# Substitutions in a nanobody against a Chryseobacterium DUF4129 protein

A helical surface that mixes aromatic rings with acids and amides poses an awkward chemical problem: a binder must cover the nonpolar patches without stranding the polar groups between them. Such a site, on a DUF4129 domain-containing protein from Chryseobacterium, was the target for this nanobody (VHH). All structures and outcomes here were computed, and none came from an assay.

Target sequence, possibly a single domain of the protein: MKFEKSGDFRSAVRYQFLFVLKKLSDKKLITWNPEKTNKDYVAELQTSHLKNAFYDLSYIFDYVWYGEFTIDEESYIKFKNQYQSFKA

Starting nanobody: EVQLVESGGGLVQPGGSLRLSCAASGRTSDIHKMGWFRQAPGKGRELVASIARIDGFTYYPDSVEGRFTISRDNAKRMVYLQMNSLRAEDTAVYYCAARDIFLYGGRYHYWGQGTQVTVSS

This is the structural model for those sequences.
Amino acid sequence: MKFEKSGDFRSAVRYQFLFVLKKLSDKKLITWNPEKTNKDYVAELQTSHLKNAFYDLSYIFDYVWYGEFTIDEESYIKFKNQYQSFKA
Amino acid sequence: EVQLVESGGGLVQPGGSLRLSCAASGRTSDIHKMGWFRQAPGKGRELVASIARIDGFTYYPDSVEGRFTISRDNAKRMVYLQMNSLRAEDTAVYYCAARDIFLYGGRYHYWGQGTQVTVSS
């Protein structure tokens, strides 16, 4: 994606997380709402497996995005692999 | 470097209870989750409980839900597994484990040596 090629790995993590939300919404496992938090989405998921997997991905997002620290490419690739292994 | 030491295993009759303890030492500040795994002879390791360090979010698979409870004491660097209504199929070596959020694949990287739990009539 363009963020990866430009080295904007913080934005790239955000894109990966939003893609996970899109997958969950498309499968009707959550209802997207701009006023919901990631905790709300954890509560909406029906199975303990999905709750646990999404909890971990949302924690990464909160840490990277709201913590506003710089991510190098090596760390980004590790996060990307975790996001891309998610199965809804 | 993190060291984990389990205790509390033993022999118990079906329907009985045991409480396992895990003491963590070393550089624990980067740990995101701690968990309990079990491994029966000839089987792979199975996660039976986990607890997030920051907010205490817990997870249990269906096989132990309602019977096992994970808890923590962050000040003492302790994690506990209360096991109730034990069955013969719960017989296994139980391992305490810990992971950092930043390692890919969500794998646990620190492991104790294990404590034997035997449920036998």

Residues are numbered sequentially along each chain, with no antibody numbering scheme. In the starting model, the nanobody's CDR1 and CDR3 loops both reached target Asp56, CDR2 gathered around target Asn52 and Tyr55, and CDR3 also covered target Ile60, Tyr63 and Phe79. Each mutant was built on, and compared with, the best design so far, called the incumbent. Substitutions always refer to the binder.

## Phe102Leu

Phe102Leu, in CDR3, was predicted to be advantageous. The phenylalanine had rested against target Tyr63 and Phe79, and leucine kept both partners. This patch apparently did not need an aromatic ring, and the smaller, branched side chain may have fitted more easily. The mutant became the incumbent.

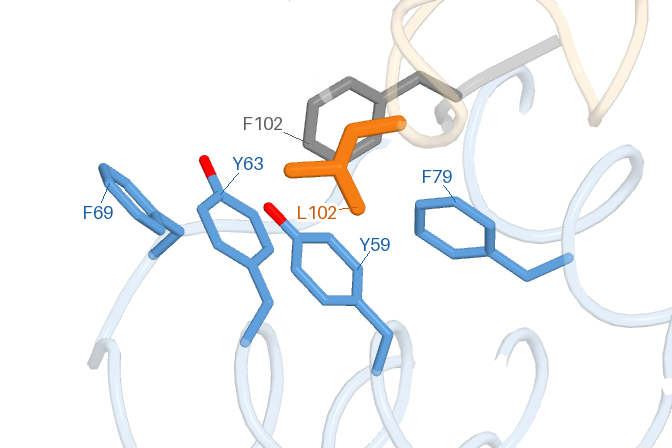
Phe102Leu beside target Tyr59, Tyr63, Phe69 and Phe79, with the old side chain gray, the new one orange and target residues blue. Here and below, any dashes link polar atoms that lie close in one sampled model; the discussion ignores those that don't recur across predictions.

## Lys33Glu

The charge reversal Lys33Glu, in CDR1, was predicted to be severely damaging. Lysine had formed a salt bridge with target Asp56, hydrogen-bonded to target Asn52 and lain against target Tyr55. The mutant could not be placed reliably on the target, plausibly because one carboxylate now faced another.

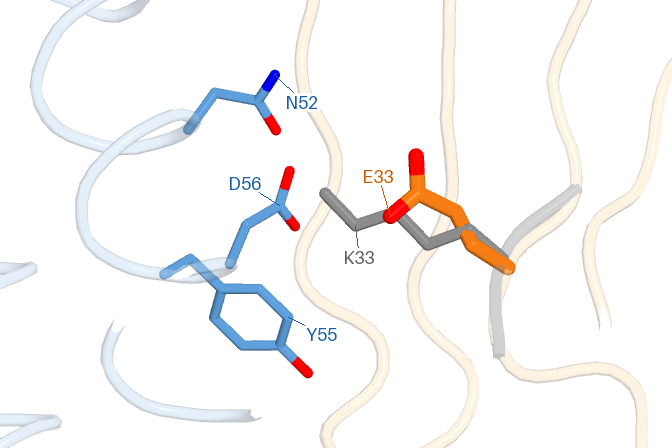
Lys33Glu, laid onto the earlier design's pose, with target Asn52, Tyr55 and Asp56.

## His32Gln/Lys33Trp

Together, His32Gln/Lys33Trp were predicted to be highly damaging, and no dependable pose emerged. Histidine had contacted target Tyr59, while lysine had supplied a positive charge to target Asp56. Bulky, neutral tryptophan cannot make that salt bridge, a likely cost, although the effects of the two substitutions could not be separated.

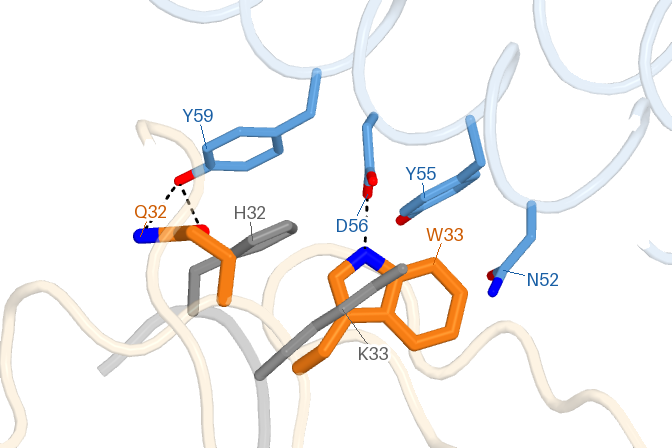
His32Gln/Lys33Trp with target Asn52, Tyr55, Asp56 and Tyr59.

## Asp55Leu

In CDR2, Asp55Leu was predicted to be very damaging. The aspartate had both touched target Tyr55 and hydrogen-bonded to it. Leucine is similar in size but has no polar atoms in its side chain, which may explain why the binding geometry became uncertain.

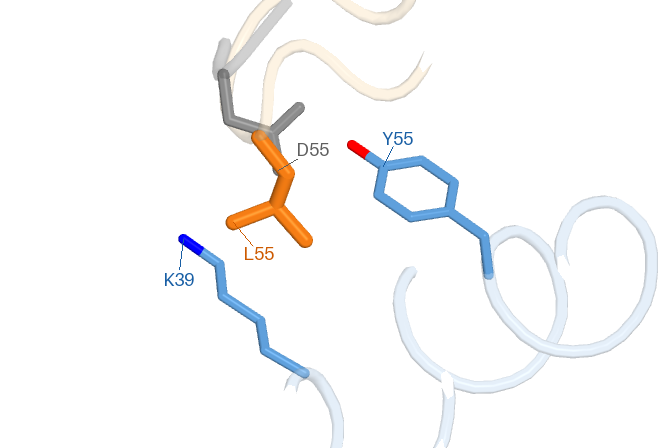
Asp55Leu, superimposed on the earlier design's pose, near target Lys39 and Tyr55.

## Asp55Tyr

Asp55Tyr was predicted to be strongly damaging, again without a trustworthy pose. Tyrosine can hydrogen-bond, but its hydroxyl is neutral and lies much farther from the backbone than a carboxylate of aspartate. It probably could not reproduce the short polar link to target Tyr55.

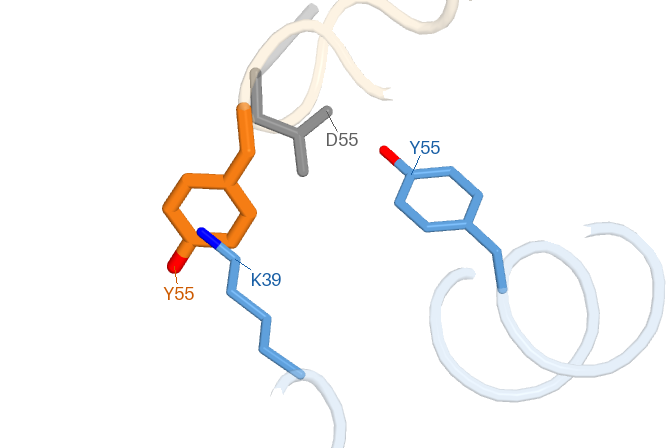
Asp55Tyr, set on the earlier design's pose, with target Lys39 and Tyr55.

## His32Asn

His32Asn, in CDR1, was predicted to be advantageous and was carried forward alongside Leu102. Like histidine, asparagine lay against target Tyr59. Elsewhere, the backbone of binder Gly106 gained a hydrogen bond to target Gln82. A compact polar residue may have let the loops settle differently, but the local contact alone did not explain the gain.

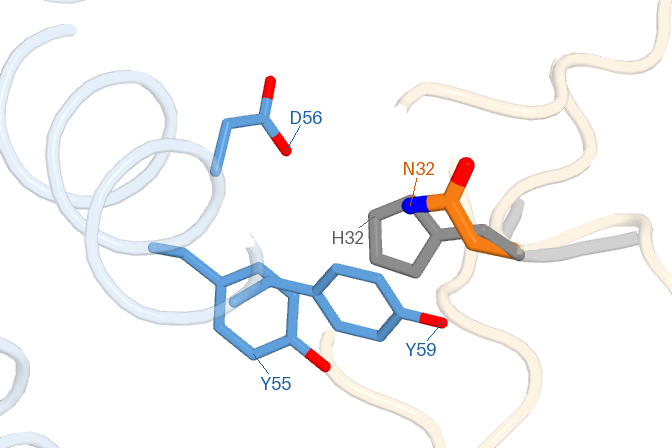
His32Asn with target Tyr55, Asp56 and Tyr59.

## Tyr59Gly

Removing a CDR2 side chain through Tyr59Gly was predicted to be severely damaging. The binder's tyrosine had covered target Ser48 and Asn52, and the mutant had no well-defined placement. Glycine presumably left that surface bare and may also have loosened the backbone.

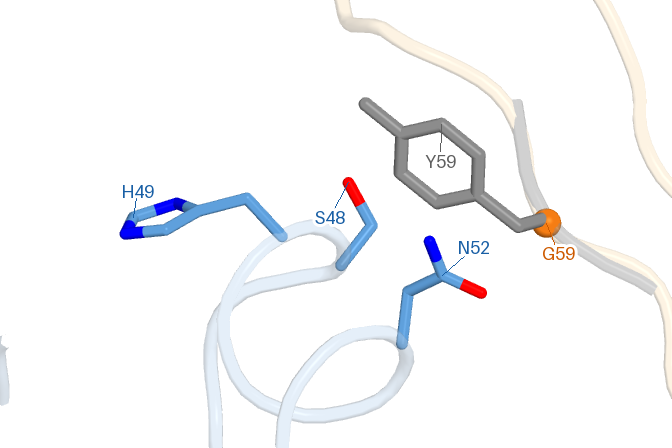
Tyr59Gly, laid onto the earlier design's pose, with target Ser48, His49 and Asn52.

## Arg99Tyr

For Arg99Tyr, in CDR3, the effect was predicted to be highly damaging. Arginine had formed a salt bridge with target Asp56, whereas tyrosine made no lasting contact with the target. The backbone hydrogen bond from binder Leu103 to target Lys78 also disappeared. This suggested that the acid favored a second positive partner in addition to binder Lys33.

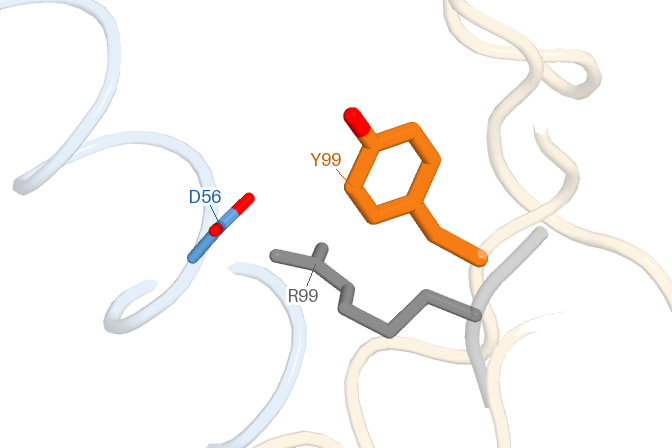
Arg99Tyr with target Asp56.

## Ile101His

Ile101His, also in CDR3, was predicted to be very damaging. Isoleucine had nestled among target Asp56, Tyr59, Ile60 and Gln82. Histidine kept only Tyr59 of these, adding contact and a hydrogen bond with target Tyr63.

Binder Leu102 meanwhile lost touch with target Tyr59 and Phe79, and the backbone of framework Tyr60 lost its hydrogen bond to target Ser48. The new polar bond seemed poor compensation for disturbed hydrophobic packing.

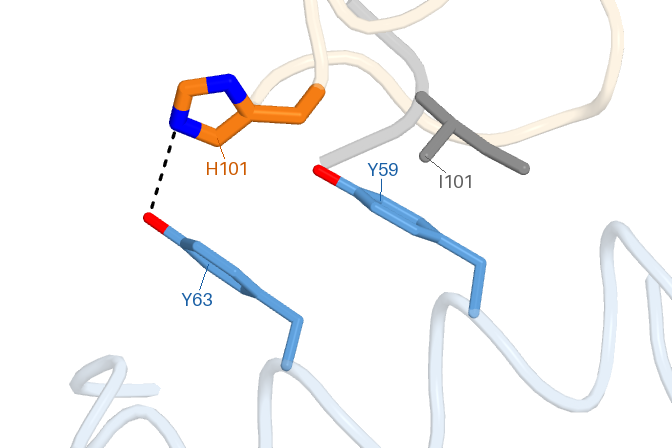
Ile101His with target Tyr59 and Tyr63, the old binder laid onto the new pose.

## Tyr59Ser

Tyr59Ser was predicted to be strongly damaging and yielded no convincing complex. Serine retains a hydroxyl but lacks the ring with which tyrosine reached across target Ser48 and Asn52. As with glycine, lost bulk was the likely cause.

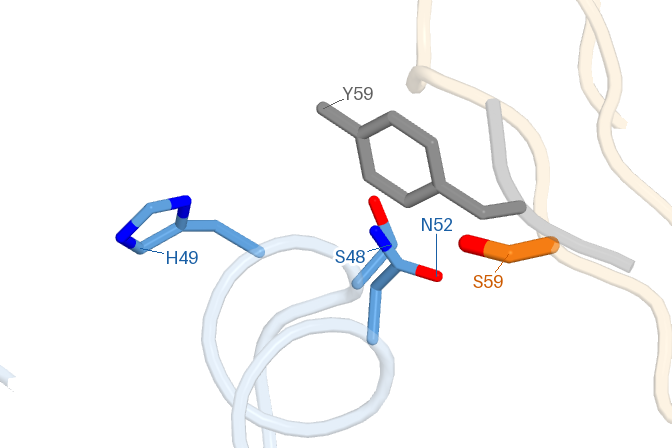
Tyr59Ser with target Ser48, His49 and Asn52.

## Gly106Glu

The CDR3 substitution Gly106Glu was predicted to be tolerated, with essentially no change. Glycine had hydrogen-bonded to target Gln82 through its backbone, whereas glutamate only grazed that residue. The position appeared peripheral and its bond dispensable. The incumbent kept glycine.

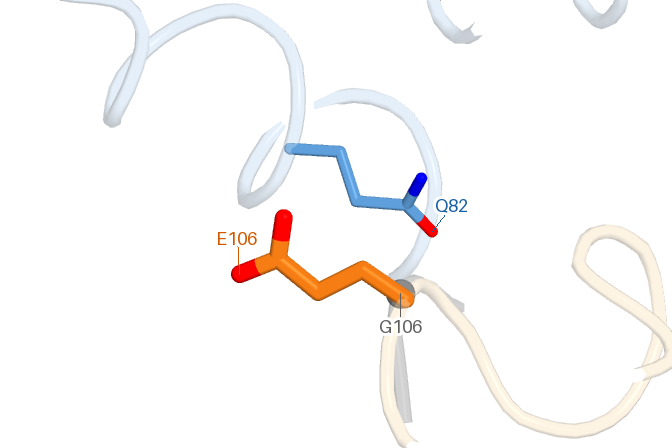
Gly106Glu with target Gln82.

## Asn32Leu

Asn32Leu was predicted to be severely damaging, although leucine contacted target Tyr59 just as asparagine had. The differences lay elsewhere. Binder Ile101 left target Asp56 and Ile60 for Tyr63, and binder Leu102 lost target Tyr59, while binder Ile54 gained it. A nonpolar residue at position 32 may have unsettled the neighboring CDR3 packing.

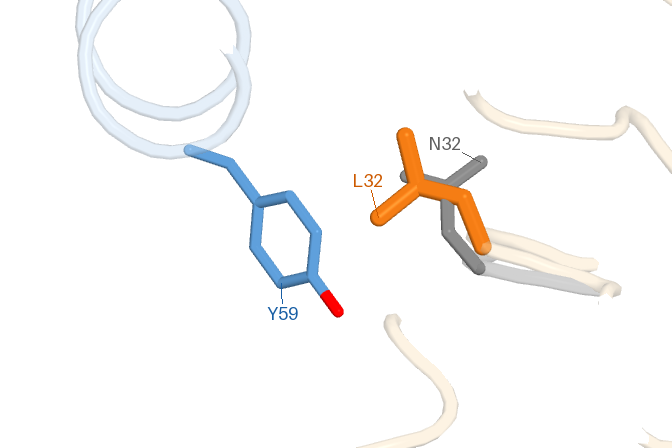
Asn32Leu with target Tyr59.

## Tyr59Gln/Gly106Ala

The pair Tyr59Gln/Gly106Ala was predicted to be highly damaging, leaving the pose unresolved. The original residues had provided packing on target Ser48 and Asn52 and a backbone bond to target Gln82, respectively. Given the earlier single substitutions, loss of the tyrosine ring was the likelier cause, though this mutant did not isolate it.

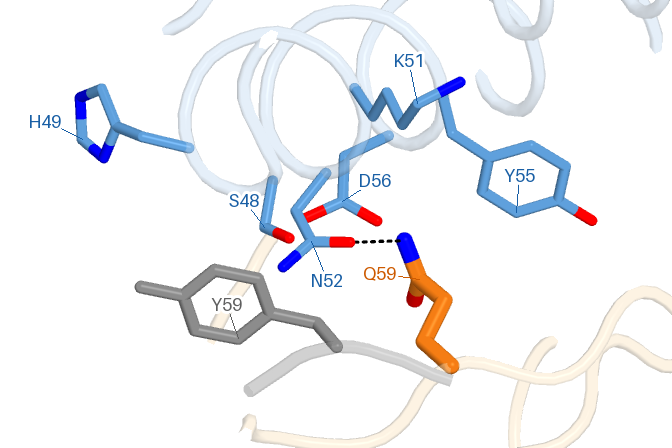
Tyr59Gln with target Ser48, His49, Lys51, Asn52, Tyr55 and Asp56.

## Asn32Tyr/Asp55Met

Combining Asn32Tyr/Asp55Met was predicted to be very damaging, and the nanobody found no reliable position. A large ring replaced the small amide against target Tyr59, while a thioether replaced the carboxylate bonded to target Tyr55. Either change could have been responsible.

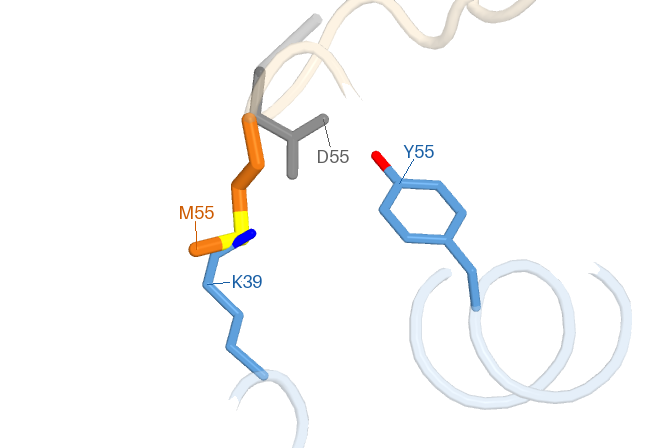
Asp55Met, superimposed on the earlier design's pose, with target Lys39 and Tyr55.

## Asp55Thr/Phe57Ile

Within CDR2, Asp55Thr/Phe57Ile was predicted to be strongly damaging, with no credible docking arrangement. Phenylalanine had spanned target Val42, Lys51, Asn52 and Tyr55, a breadth that isoleucine might struggle to cover. Threonine simultaneously removed the carboxylate beside target Tyr55, so neither substitution could be blamed alone.

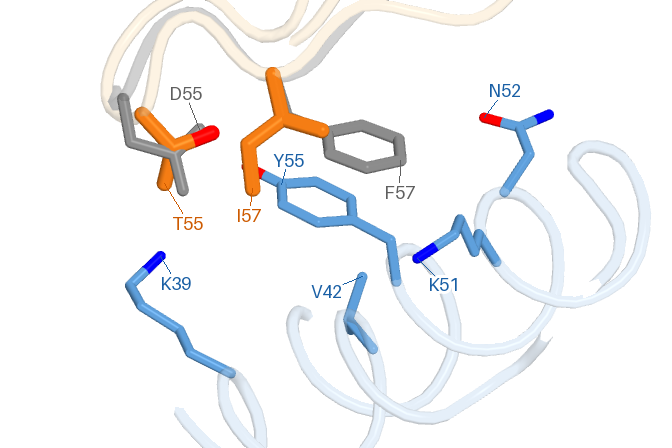
Asp55Thr/Phe57Ile, laid onto the earlier design's pose, with target Lys39, Val42, Lys51, Asn52 and Tyr55.

## Phe57Leu/Arg99Ile

Phe57Leu/Arg99Ile was predicted to be severely damaging, and its pose was uncertain. It removed both the ring beside target Val42 and Tyr55 and the arginine's salt bridge to target Asp56. Losing that charge had already looked costly in Arg99Tyr, so this mutant said little about leucine at position 57.

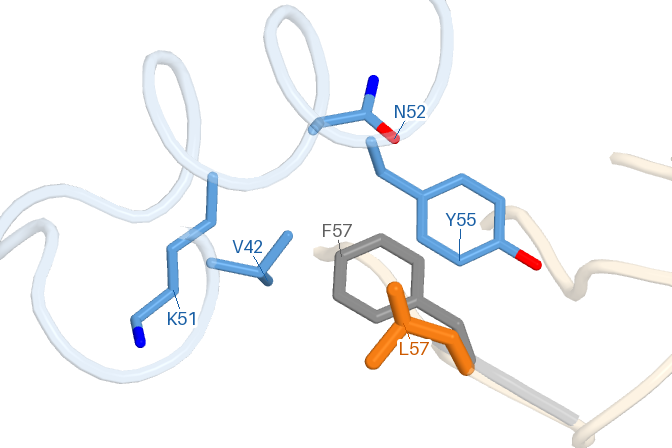
Phe57Leu, set on the earlier design's pose, with target Val42, Lys51, Asn52 and Tyr55.

## Ile54Lys/Arg99Lys

Jointly, Ile54Lys/Arg99Lys were predicted to be advantageous, and the mutant became the incumbent. In CDR2, isoleucine had only brushed target Tyr55 and Tyr59. Lys54 lay against target Tyr59 and formed a new salt bridge with target Asp62, while Lys99 preserved the bridge to target Asp56.

The gain came despite the loss of backbone hydrogen bonds from binder Leu103 to target Lys78 and from binder Gly106 to target Gln82. Lysine's hydrocarbon stem and charged tip suit a ring beside an acid, making position 54 a plausible contributor, but neither substitution was tested alone.

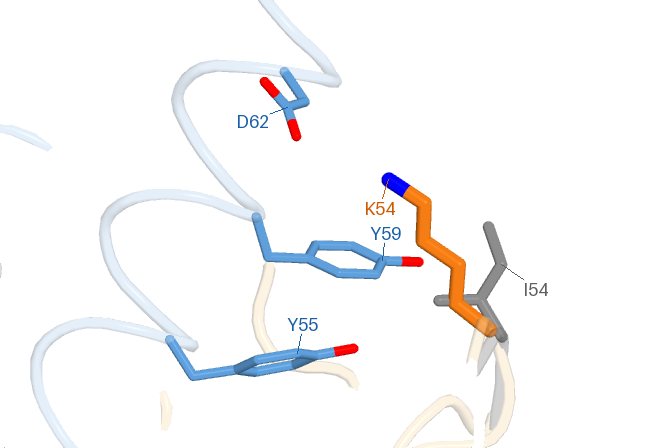
Ile54Lys with target Tyr55, Tyr59 and Asp62.

## Asp55Ile

On this new background, Asp55Ile was predicted to be highly damaging and gave no dependable pose. Like leucine, isoleucine could not replace the side chain's hydrogen bond to target Tyr55. The result supported a preference for a short, acidic residue here.

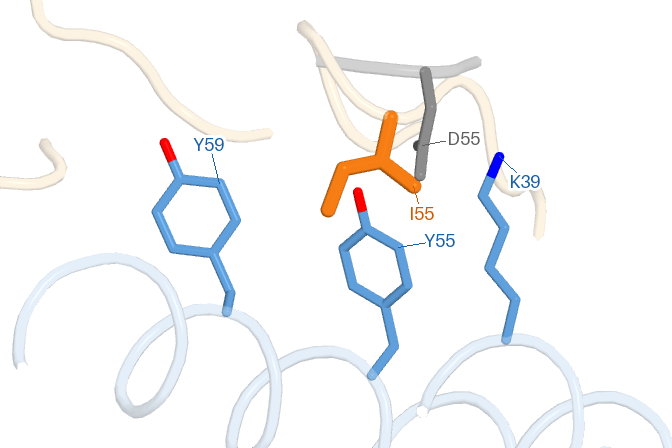
Asp55Ile, laid onto the earlier design's pose, with target Lys39, Tyr55 and Tyr59.

## Ala52Ser/Lys54Gly

The CDR2 pair Ala52Ser/Lys54Gly was predicted to be damaging. Serine kept alanine's contact with target Tyr55 and added a hydrogen bond to it. Glycine, however, made no persistent contact, giving up lysine's packing on target Tyr59 and its salt bridge to target Asp62. That loss probably outweighed any benefit from serine, whose own effect remained unknown.

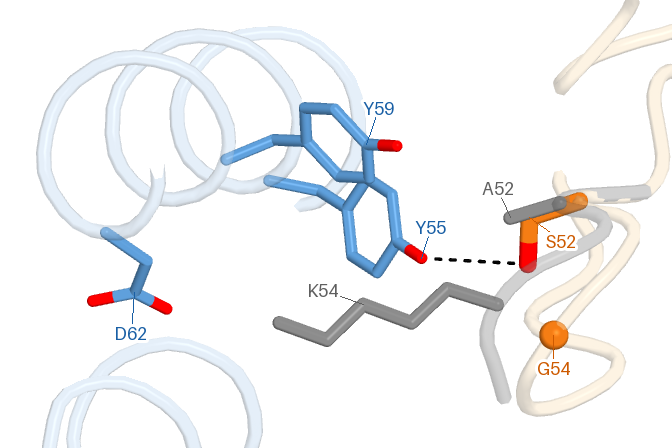
Ala52Ser/Lys54Gly with target Tyr55, Tyr59 and Asp62.

## The final design

The best design carried His32Asn/Ile54Lys/Arg99Lys/Phe102Leu. It was predicted to be far better than the starting nanobody, and its interface was modelled with confidence.

Final sequence: EVQLVESGGGLVQPGGSLRLSCAASGRTSDINKMGWFRQAPGKGRELVASIARKDGFTYYPDSVEGRFTISRDNAKRMVYLQMNSLRAEDTAVYYCAAKDILLYGGRYHYWGQGTQVTVSS

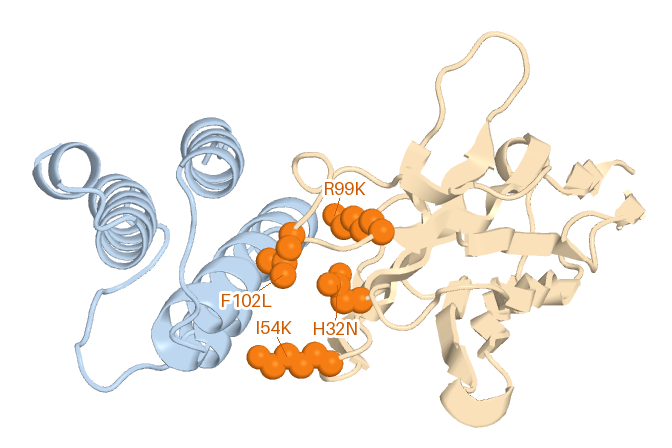
The whole final complex, with the target pale blue, the binder pale orange and side chains that differ from the start as orange spheres.

## What the predictions favored for this target

The predictions favored positive side chains facing the target's acids: Lys33 and lysine or arginine at binder position 99 for target Asp56, and probably Lys54 for target Asp62. They also favored keeping binder Asp55 bonded to target Tyr55, with a compact polar asparagine at position 32 against target Tyr59.

Packing called for different shapes in different places. Binder Tyr59 covered target Ser48, His49 and Asn52, and its ring appeared important. Binder Phe57 spanned target Val42, Lys51, Asn52 and Tyr55, though it was never changed alone. Aliphatic Ile101 and Leu102 suited the patch formed by target Tyr59, Ile60, Tyr63 and Phe79, while binder position 106 seemed more permissive.

The changes to avoid were removing or reversing the positive charges near target Asp56, replacing binder Asp55 with a nonpolar or aromatic residue, shrinking binder Tyr59, and placing leucine at position 32 or histidine at 101. In these models, an added hydrogen bond did not make up for lost packing or a lost salt bridge.